Student: Which surface of the target does this binder cover?

Tutor: The target is dephospho-CoA kinase from a Lentisphaerota bacterium. The minibinder covers a strand near its C-terminal end and the neighboring helices, where nonpolar side chains lie among charged ones. Every structure and outcome here is computed, with no binding measurements behind it.

Student: The target sequence is: MEHGICLTQANFRIWVDQDRHQFGRYPVIAIAVTGGIACGKSLVGRILAENGFEVCEADDLAHGLLEPGLPVYRRVVDCFGQRILDRDGRINRRRLAKLVFSKPSEREKLNRIVHPPVKKAWKEWLRRTERSGKPRAVVVPLLYEAGAGSGWDAVICVAASEKSQMRRLRERGLSEVEARQRLRAQMSVQEKMRLADYVIMNDGNMDVLVEQVMRVKRRMLEA

The starting binder is: MSDFTDKEAKEFAIFLIDFADKNGFELEVAPSKDASEEEKKIGKEYYKLTGNIKDFIPILRRKK

Tutor: The binder has 64 residues, so any higher number belongs to the target. Each round is compared with the incumbent, the best design so far.

Student: Round 1 makes F25L, I57N and I59F. F25 touches the target's V199, I57 meets E211 and Q212, and I59 meets Q212, R215 and V216. Beneficial, detrimental or neutral?

Tutor: Strongly detrimental, by prediction. No reliable bound arrangement emerges. Three nonpolar contacts change together, so none can be singled out.

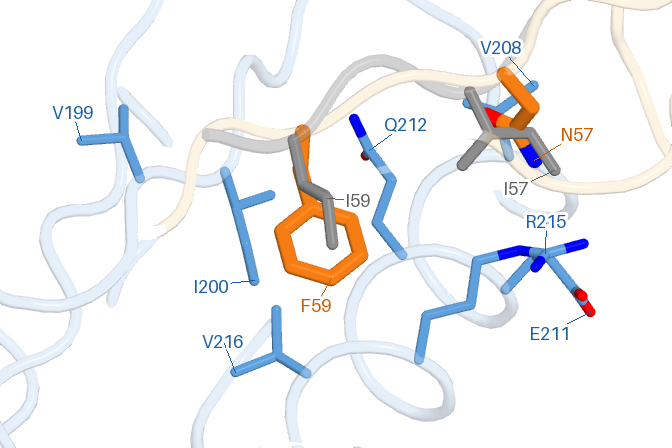
I59F and I57N, overlaid on the earlier pose near Q212, R215 and V216, with old side chains gray, new ones orange and target residues blue. Dashes in these pictures mark polar contacts in a single prediction; only those that persist from model to model count as bonds in the text.

Student: Round 2 combines N23D, F25L, R62Y and K64Y. N23 touches R194, F25 touches V199, R62 hydrogen-bonds to the backbone of R194, A196 and D197, and K64 has no steady partner. Is the complex more or less stable?

Tutor: Much less stable, as modelled, and again its placement is uncertain. Tyrosine may be unable to replace arginine's hydrogen bonds, though both rounds also share F25L.

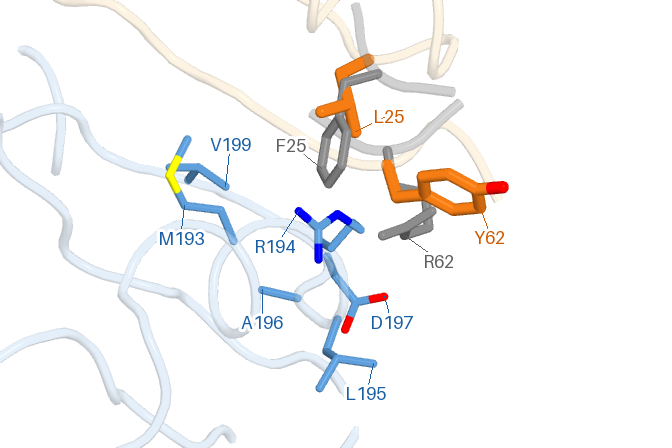
R62Y and F25L, overlaid on the earlier pose near R194, D197 and V199.

Student: Round 3 tries E8D, F25D and L60M. E8 forms a salt bridge with K163, while F25 and L60 touch V199, L60 also pairing with its backbone. Is this a better binder?

Tutor: No, it is predicted to be far worse, with no dependable pose. Putting a charge against nonpolar V199 is one plausible cost.

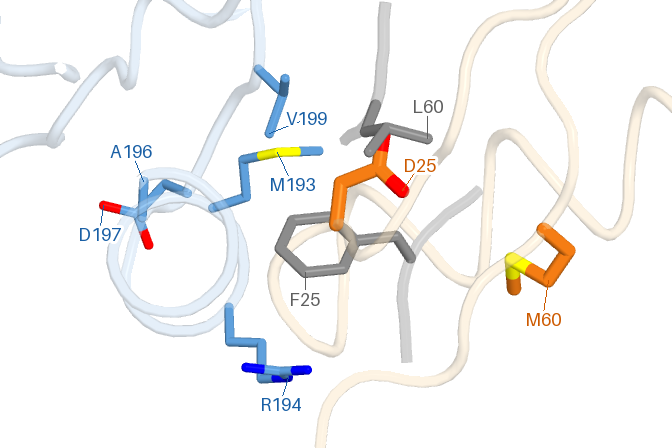
F25D and L60M near M193 and V199.

Student: Round 4 is P58L alone. The backbone of P58 hydrogen-bonds to Q212. What happens to binding?

Tutor: It is predicted to improve, making this the incumbent. L58 keeps that bond, rests against M201 and gains a backbone hydrogen bond with it. Proline lacks an amide hydrogen, so leucine probably extends the pairing between binder and target strands.

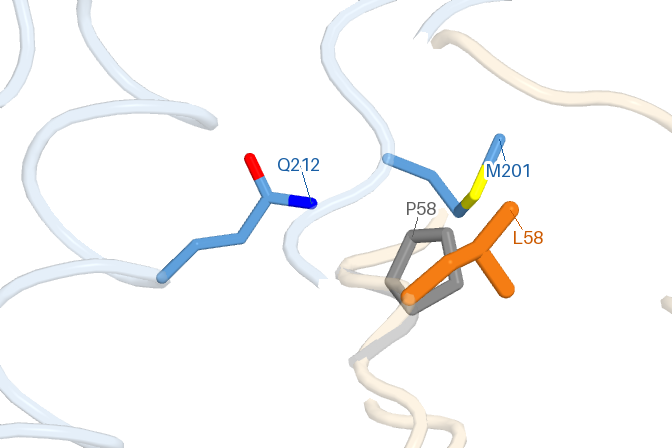
P58L beside M201 and Q212.

Student: Round 5 brings L16N, D21N, L58P and R61K. L16 and L58 touch M201, D21 has no steady partner, and R61 lies against Y198 near R219. Which label fits?

Tutor: The prediction is heavily detrimental. N16 only grazes M201, P58 loses it, and K61 keeps a positive charge near R219. Giving up the hold on M201 is the likely problem.

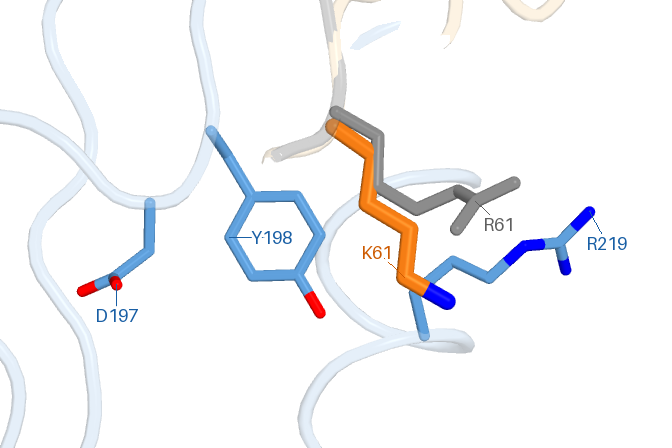
R61K near Y198 and R219.

Student: Round 6 has N23Q, F25Y and E28D. In the incumbent, N23 hydrogen-bonds to R194, F25 contacts M193, A196 and V199, and E28 pairs with R219. More stable or less?

Tutor: Far less stable in the model. The binder shifts, Q23 loses the hydrogen bond, and Y25 trades nonpolar contacts for bonds to the backbone of M193 and A196. D28 still pairs with R219. The cause cannot be assigned to one substitution.

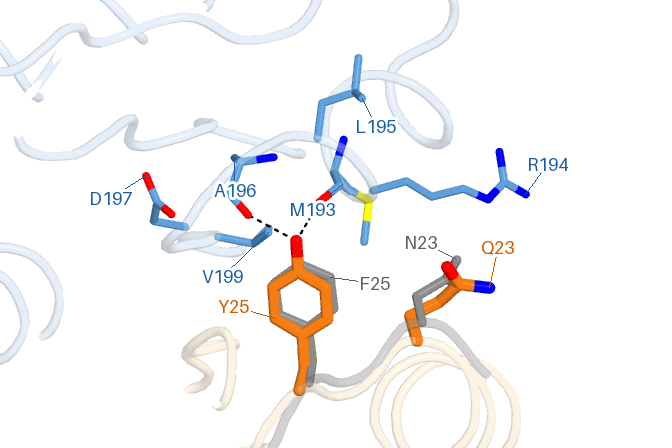
F25Y and N23Q near M193, R194 and A196.

Student: Round 7 makes F4L, L16I, I57V and R62K. F4 touches S161 and K163, L16 touches M201, I57 meets E211 and Q212, and R62 bonds to the R194, A196 and D197 backbone. Does it bind better?

Tutor: No, much worse by prediction. L4 loses S161 and K62 loses the A196 bond, while I16 and V57 keep their partners. Small losses may add up, with lysine offering fewer hydrogen-bond donors than arginine.

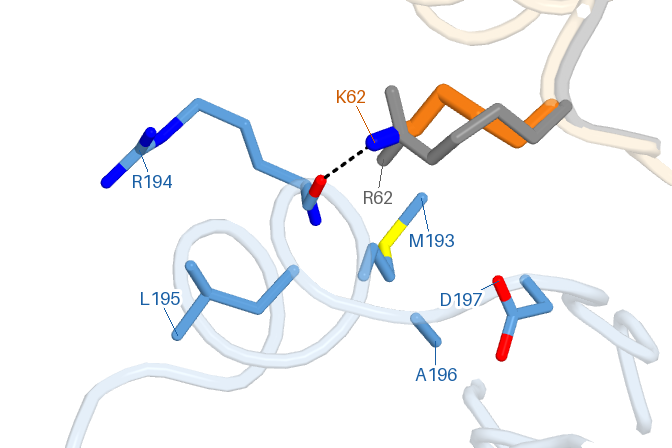
R62K near R194, A196 and D197.

Student: Round 8 combines N23E, F25Y and R61Y, at residues facing R194, the patch around V199, and Y198, respectively. What becomes of binding?

Tutor: It is expected to stay level, so the incumbent remains. E23 forms a salt bridge with R194, Y25 bonds to the target backbone, and Y61 lies against Y198 and R219 without charge repulsion. The binder's E26 gains a salt bridge while E28 and K33 lose theirs, so the changes may cancel. Tyrosine at 25 can evidently be tolerated.

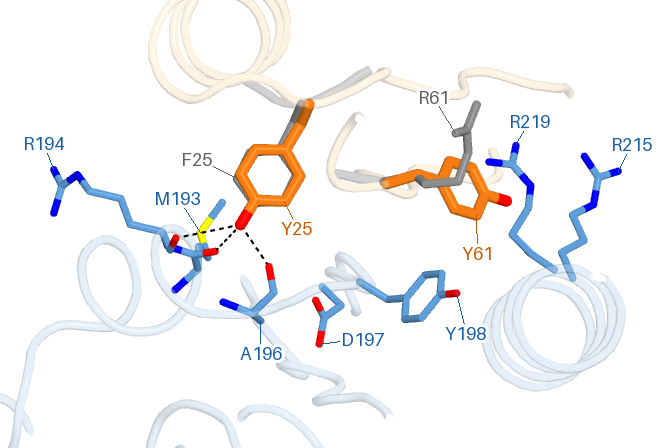
F25Y and R61Y near M193, Y198 and R219.

Student: Round 9 is L60E. L60 touches V199 and pairs with its backbone. How would you label it?

Tutor: Severely detrimental, as computed. The pose moves, with E60 leaving V199 for Y198 and a salt bridge to R219, while the binder's R61 takes up the backbone bonds made by R62 in the incumbent. The strand seems to slip out of register, perhaps to keep the charge off a nonpolar patch.

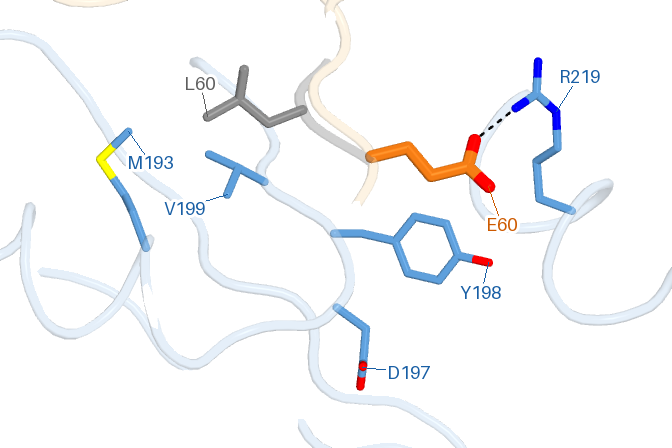
L60E near Y198, V199 and R219.

Student: Round 10 tries M1Q, E28D and D34N. M1 brushes R167, E28 pairs with R219, and D34 brushes N205. Does the complex gain or lose stability?

Tutor: It is predicted to gain, and this becomes the incumbent. Q1 has no steady contact, D28 pairs with R215, and N34 hydrogen-bonds to D207. The binder's K33 moves from D207 to E211. Removing a negative charge near D207 may help, but no substitution is isolated, and E28D also appears in round 6's loss.

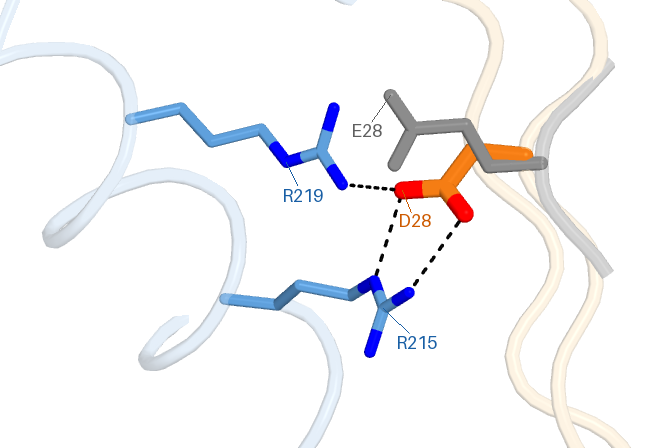
E28D near R215 and R219.

Student: Round 11 is L27F, at a residue with no steady target contact. Is the binder better?

Tutor: No, it is predicted to be no different. F27 makes no lasting contact either, which probably explains why. The incumbent stays.

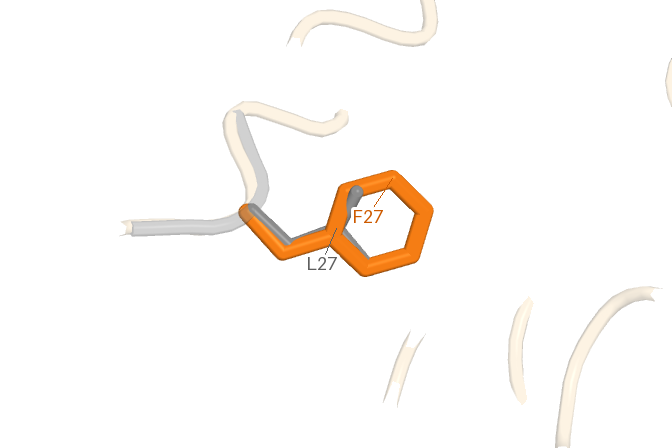
L27F, with no target residue close enough to draw.

Student: Round 12 brings I57F, L58P, L60F and R62M. I57 meets E211 and Q212, and the others pair with the target backbone at M201, V199 and D197. What happens to binding?

Tutor: Predicted binding deteriorates sharply. The binder shifts, F57 moves to V208 and F60 to M201, and P58 and M62 keep only faint contacts. All those backbone pairings vanish, suggesting that the strand loses its alignment.

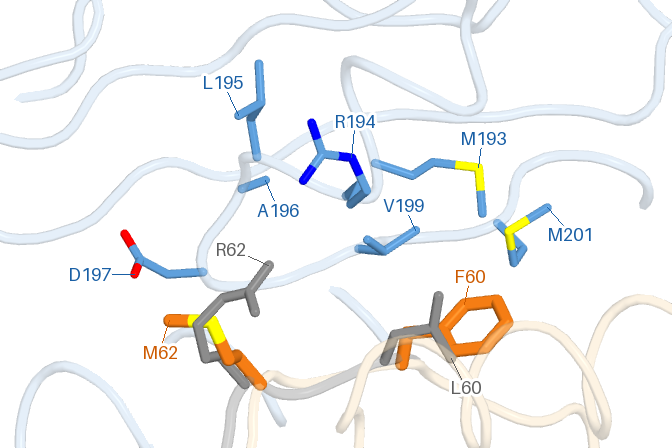
R62M and L60F near D197, V199 and M201.

Student: Round 13 has F15W, N23Q, R61M and R62M. F15 touches Q190, N23 touches R194, R61 meets Y198 and R219, and R62 bonds to the backbone around D197. Beneficial, detrimental or neutral?

Tutor: Very detrimental in the prediction. W15 adds M193 and Q23 keeps R194, but M61 now pairs with V199 and M62 meets Y198 and R219. The strand slips, possibly because R62 no longer anchors it.

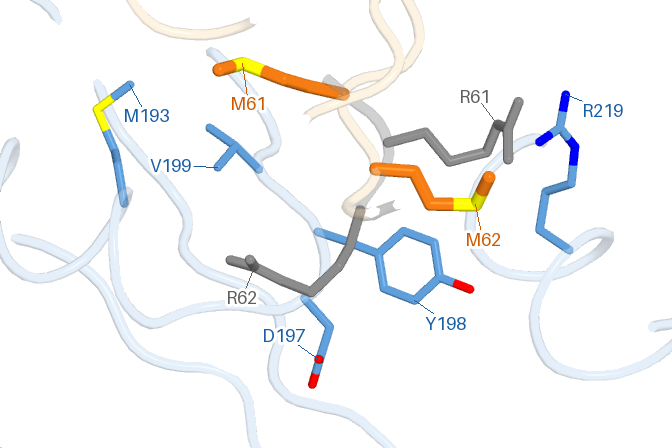
R62M and R61M near D197, Y198 and V199, with the old binder overlaid on the new pose.

Student: Round 14 makes L27F, D55S, L60F and R61V. L27 and D55 have no steady partners, L60 touches V199, and R61 meets Y198 and R219. More or less stable?

Tutor: More stable, as modelled, and all four pass into the new incumbent. F27 and S55 make no steady contact. F60 keeps V199 and reaches M193, while V61 keeps both partners without repelling R219, which now pairs with the binder's E26. Fuller nonpolar contact and less repulsion are plausible reasons, though neither is tested alone, and round 12 shows that F60 guarantees nothing.

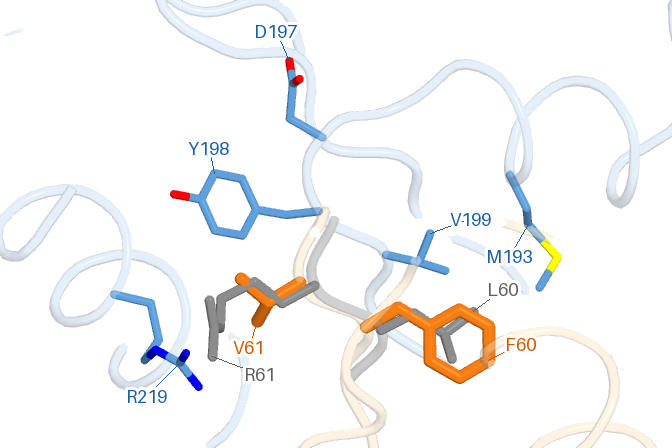
L60F and R61V near M193, V199, Y198 and R219.

Student: Round 15 combines F19Y, A30E and F60R. F19 touches Q190, M193 and R194, A30 grazes R215, and F60 covers M193 and V199. Does this make a better binder?

Tutor: No, a far worse one by prediction, with no trustworthy placement. Arginine at 60 would put a charge on the nonpolar patch, recalling L60E, though the other substitutions may contribute.

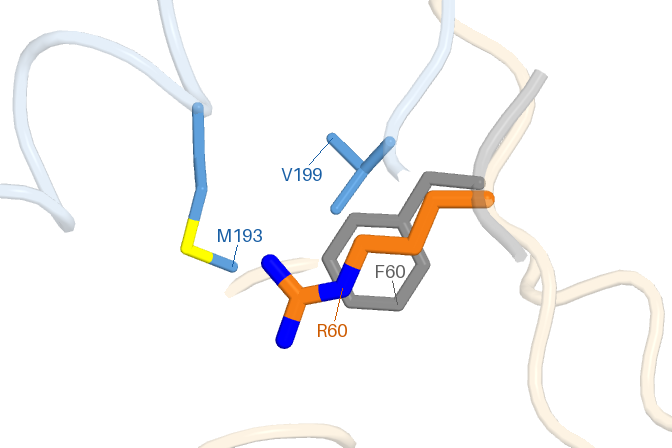
F60R beside M193 and V199.

Student: Round 16 tries D3T, F12R, E26D and F60Y. D3 pairs with R167, F12 touches S161, M201 and D203, E26 pairs with R219, and F60 covers M193 and V199. How does binding respond?

Tutor: It is expected to deteriorate greatly. The pose shifts, and T3 and D26 lose their salt bridges. R12 gains one with D203 but leaves M201, and Y60 loses M193. The new charge pair apparently cannot repay those losses.

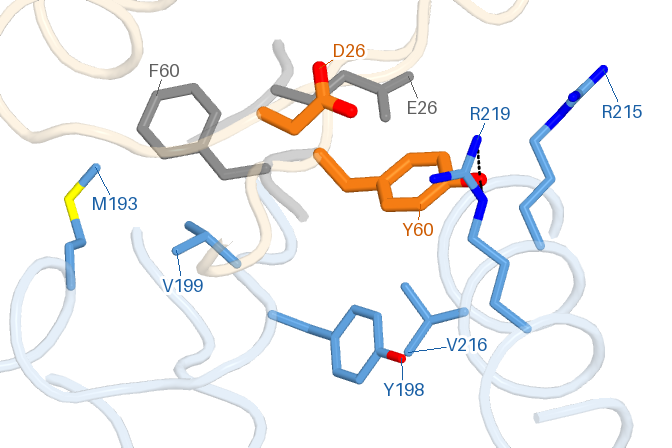
F60Y and E26D near M193, V199 and R219.

Student: Round 17 is E26Q, at the residue forming a salt bridge with R219. Which label applies?

Tutor: Neutral, by prediction, so it is not kept. Q26 only skims R219, and the binder's I59 loses I200. That salt bridge seems dispensable, perhaps because the binder's D28 also pairs with R219 in the incumbent.

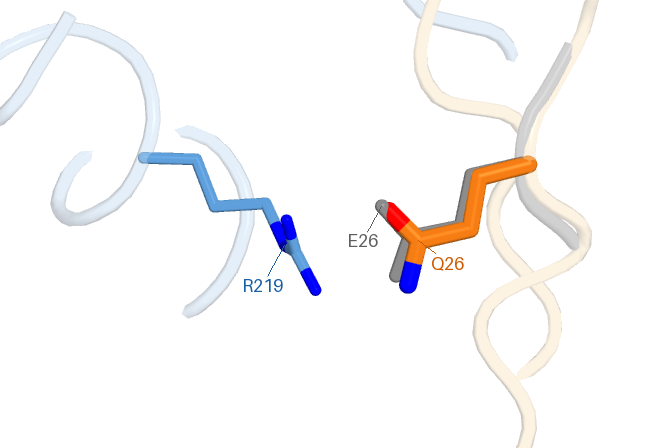
E26Q beside R219.

Student: Round 18 is F15I. F15 touches Q190. Is the complex more or less stable?

Tutor: About equally stable in the model, leaving the incumbent in place. I15 has no steady contact, and the binder's F19 loses Q190 while F25 loses A196. These contacts probably contribute little.

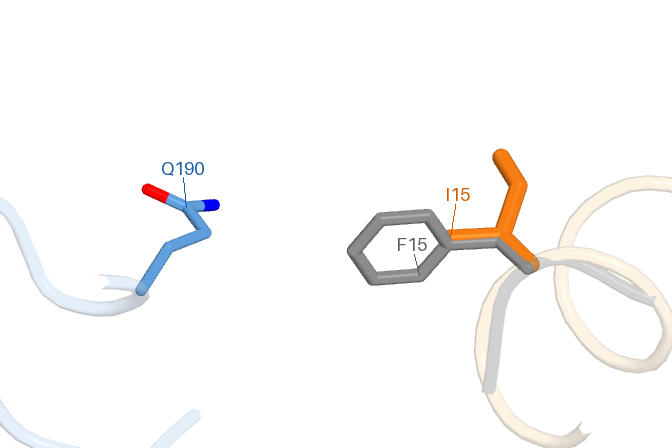
F15I beside Q190.

Student: Which design comes out best overall?

Tutor: The one from round 14, predicted to be far better than the start, with a confidently modelled interface. It carries M1Q, L27F, E28D, D34N, D55S, P58L, L60F and R61V.

Its sequence is: QSDFTDKEAKEFAIFLIDFADKNGFEFDVAPSKNASEEEKKIGKEYYKLTGNIKSFILIFVRKK

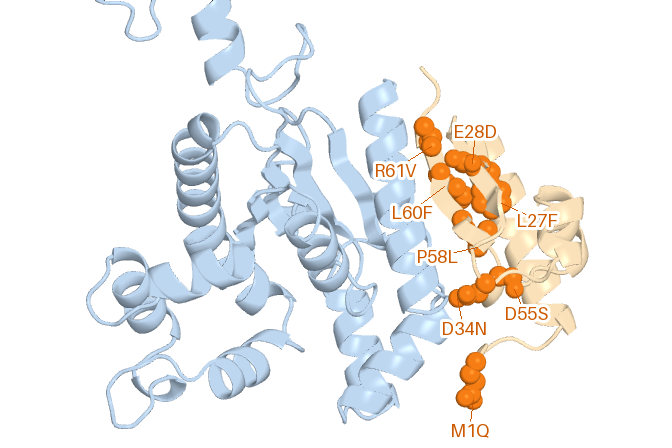
The final complex, with the target pale blue, the binder pale orange and the changed side chains as orange spheres.

Student: So what does this target want from a binder?

Tutor: The predictions favor a strand held in register, with binder positions 58, 60 and 62 pairing with the target's M201, V199 and D197. Leucine at 58 has the clearest support. The best design also has phenylalanine at 60, an uncharged residue at 61 near R219, and arginine at 62, which is replaced only in losing combinations.

Around that strand, the favored design uses nonpolar F12, L16, F19 and F25 over the target's M201, M193 and V199, with I57 and I59 against the helix bearing Q212. Acidic D3, E8 and D28 meet the target's positive charges, while positions 15, 26 and 27 tolerate the substitutions tested alone. The predictions argue against proline at 58, charge at 60, and any salt bridge gained at the expense of strand pairing or nonpolar contact.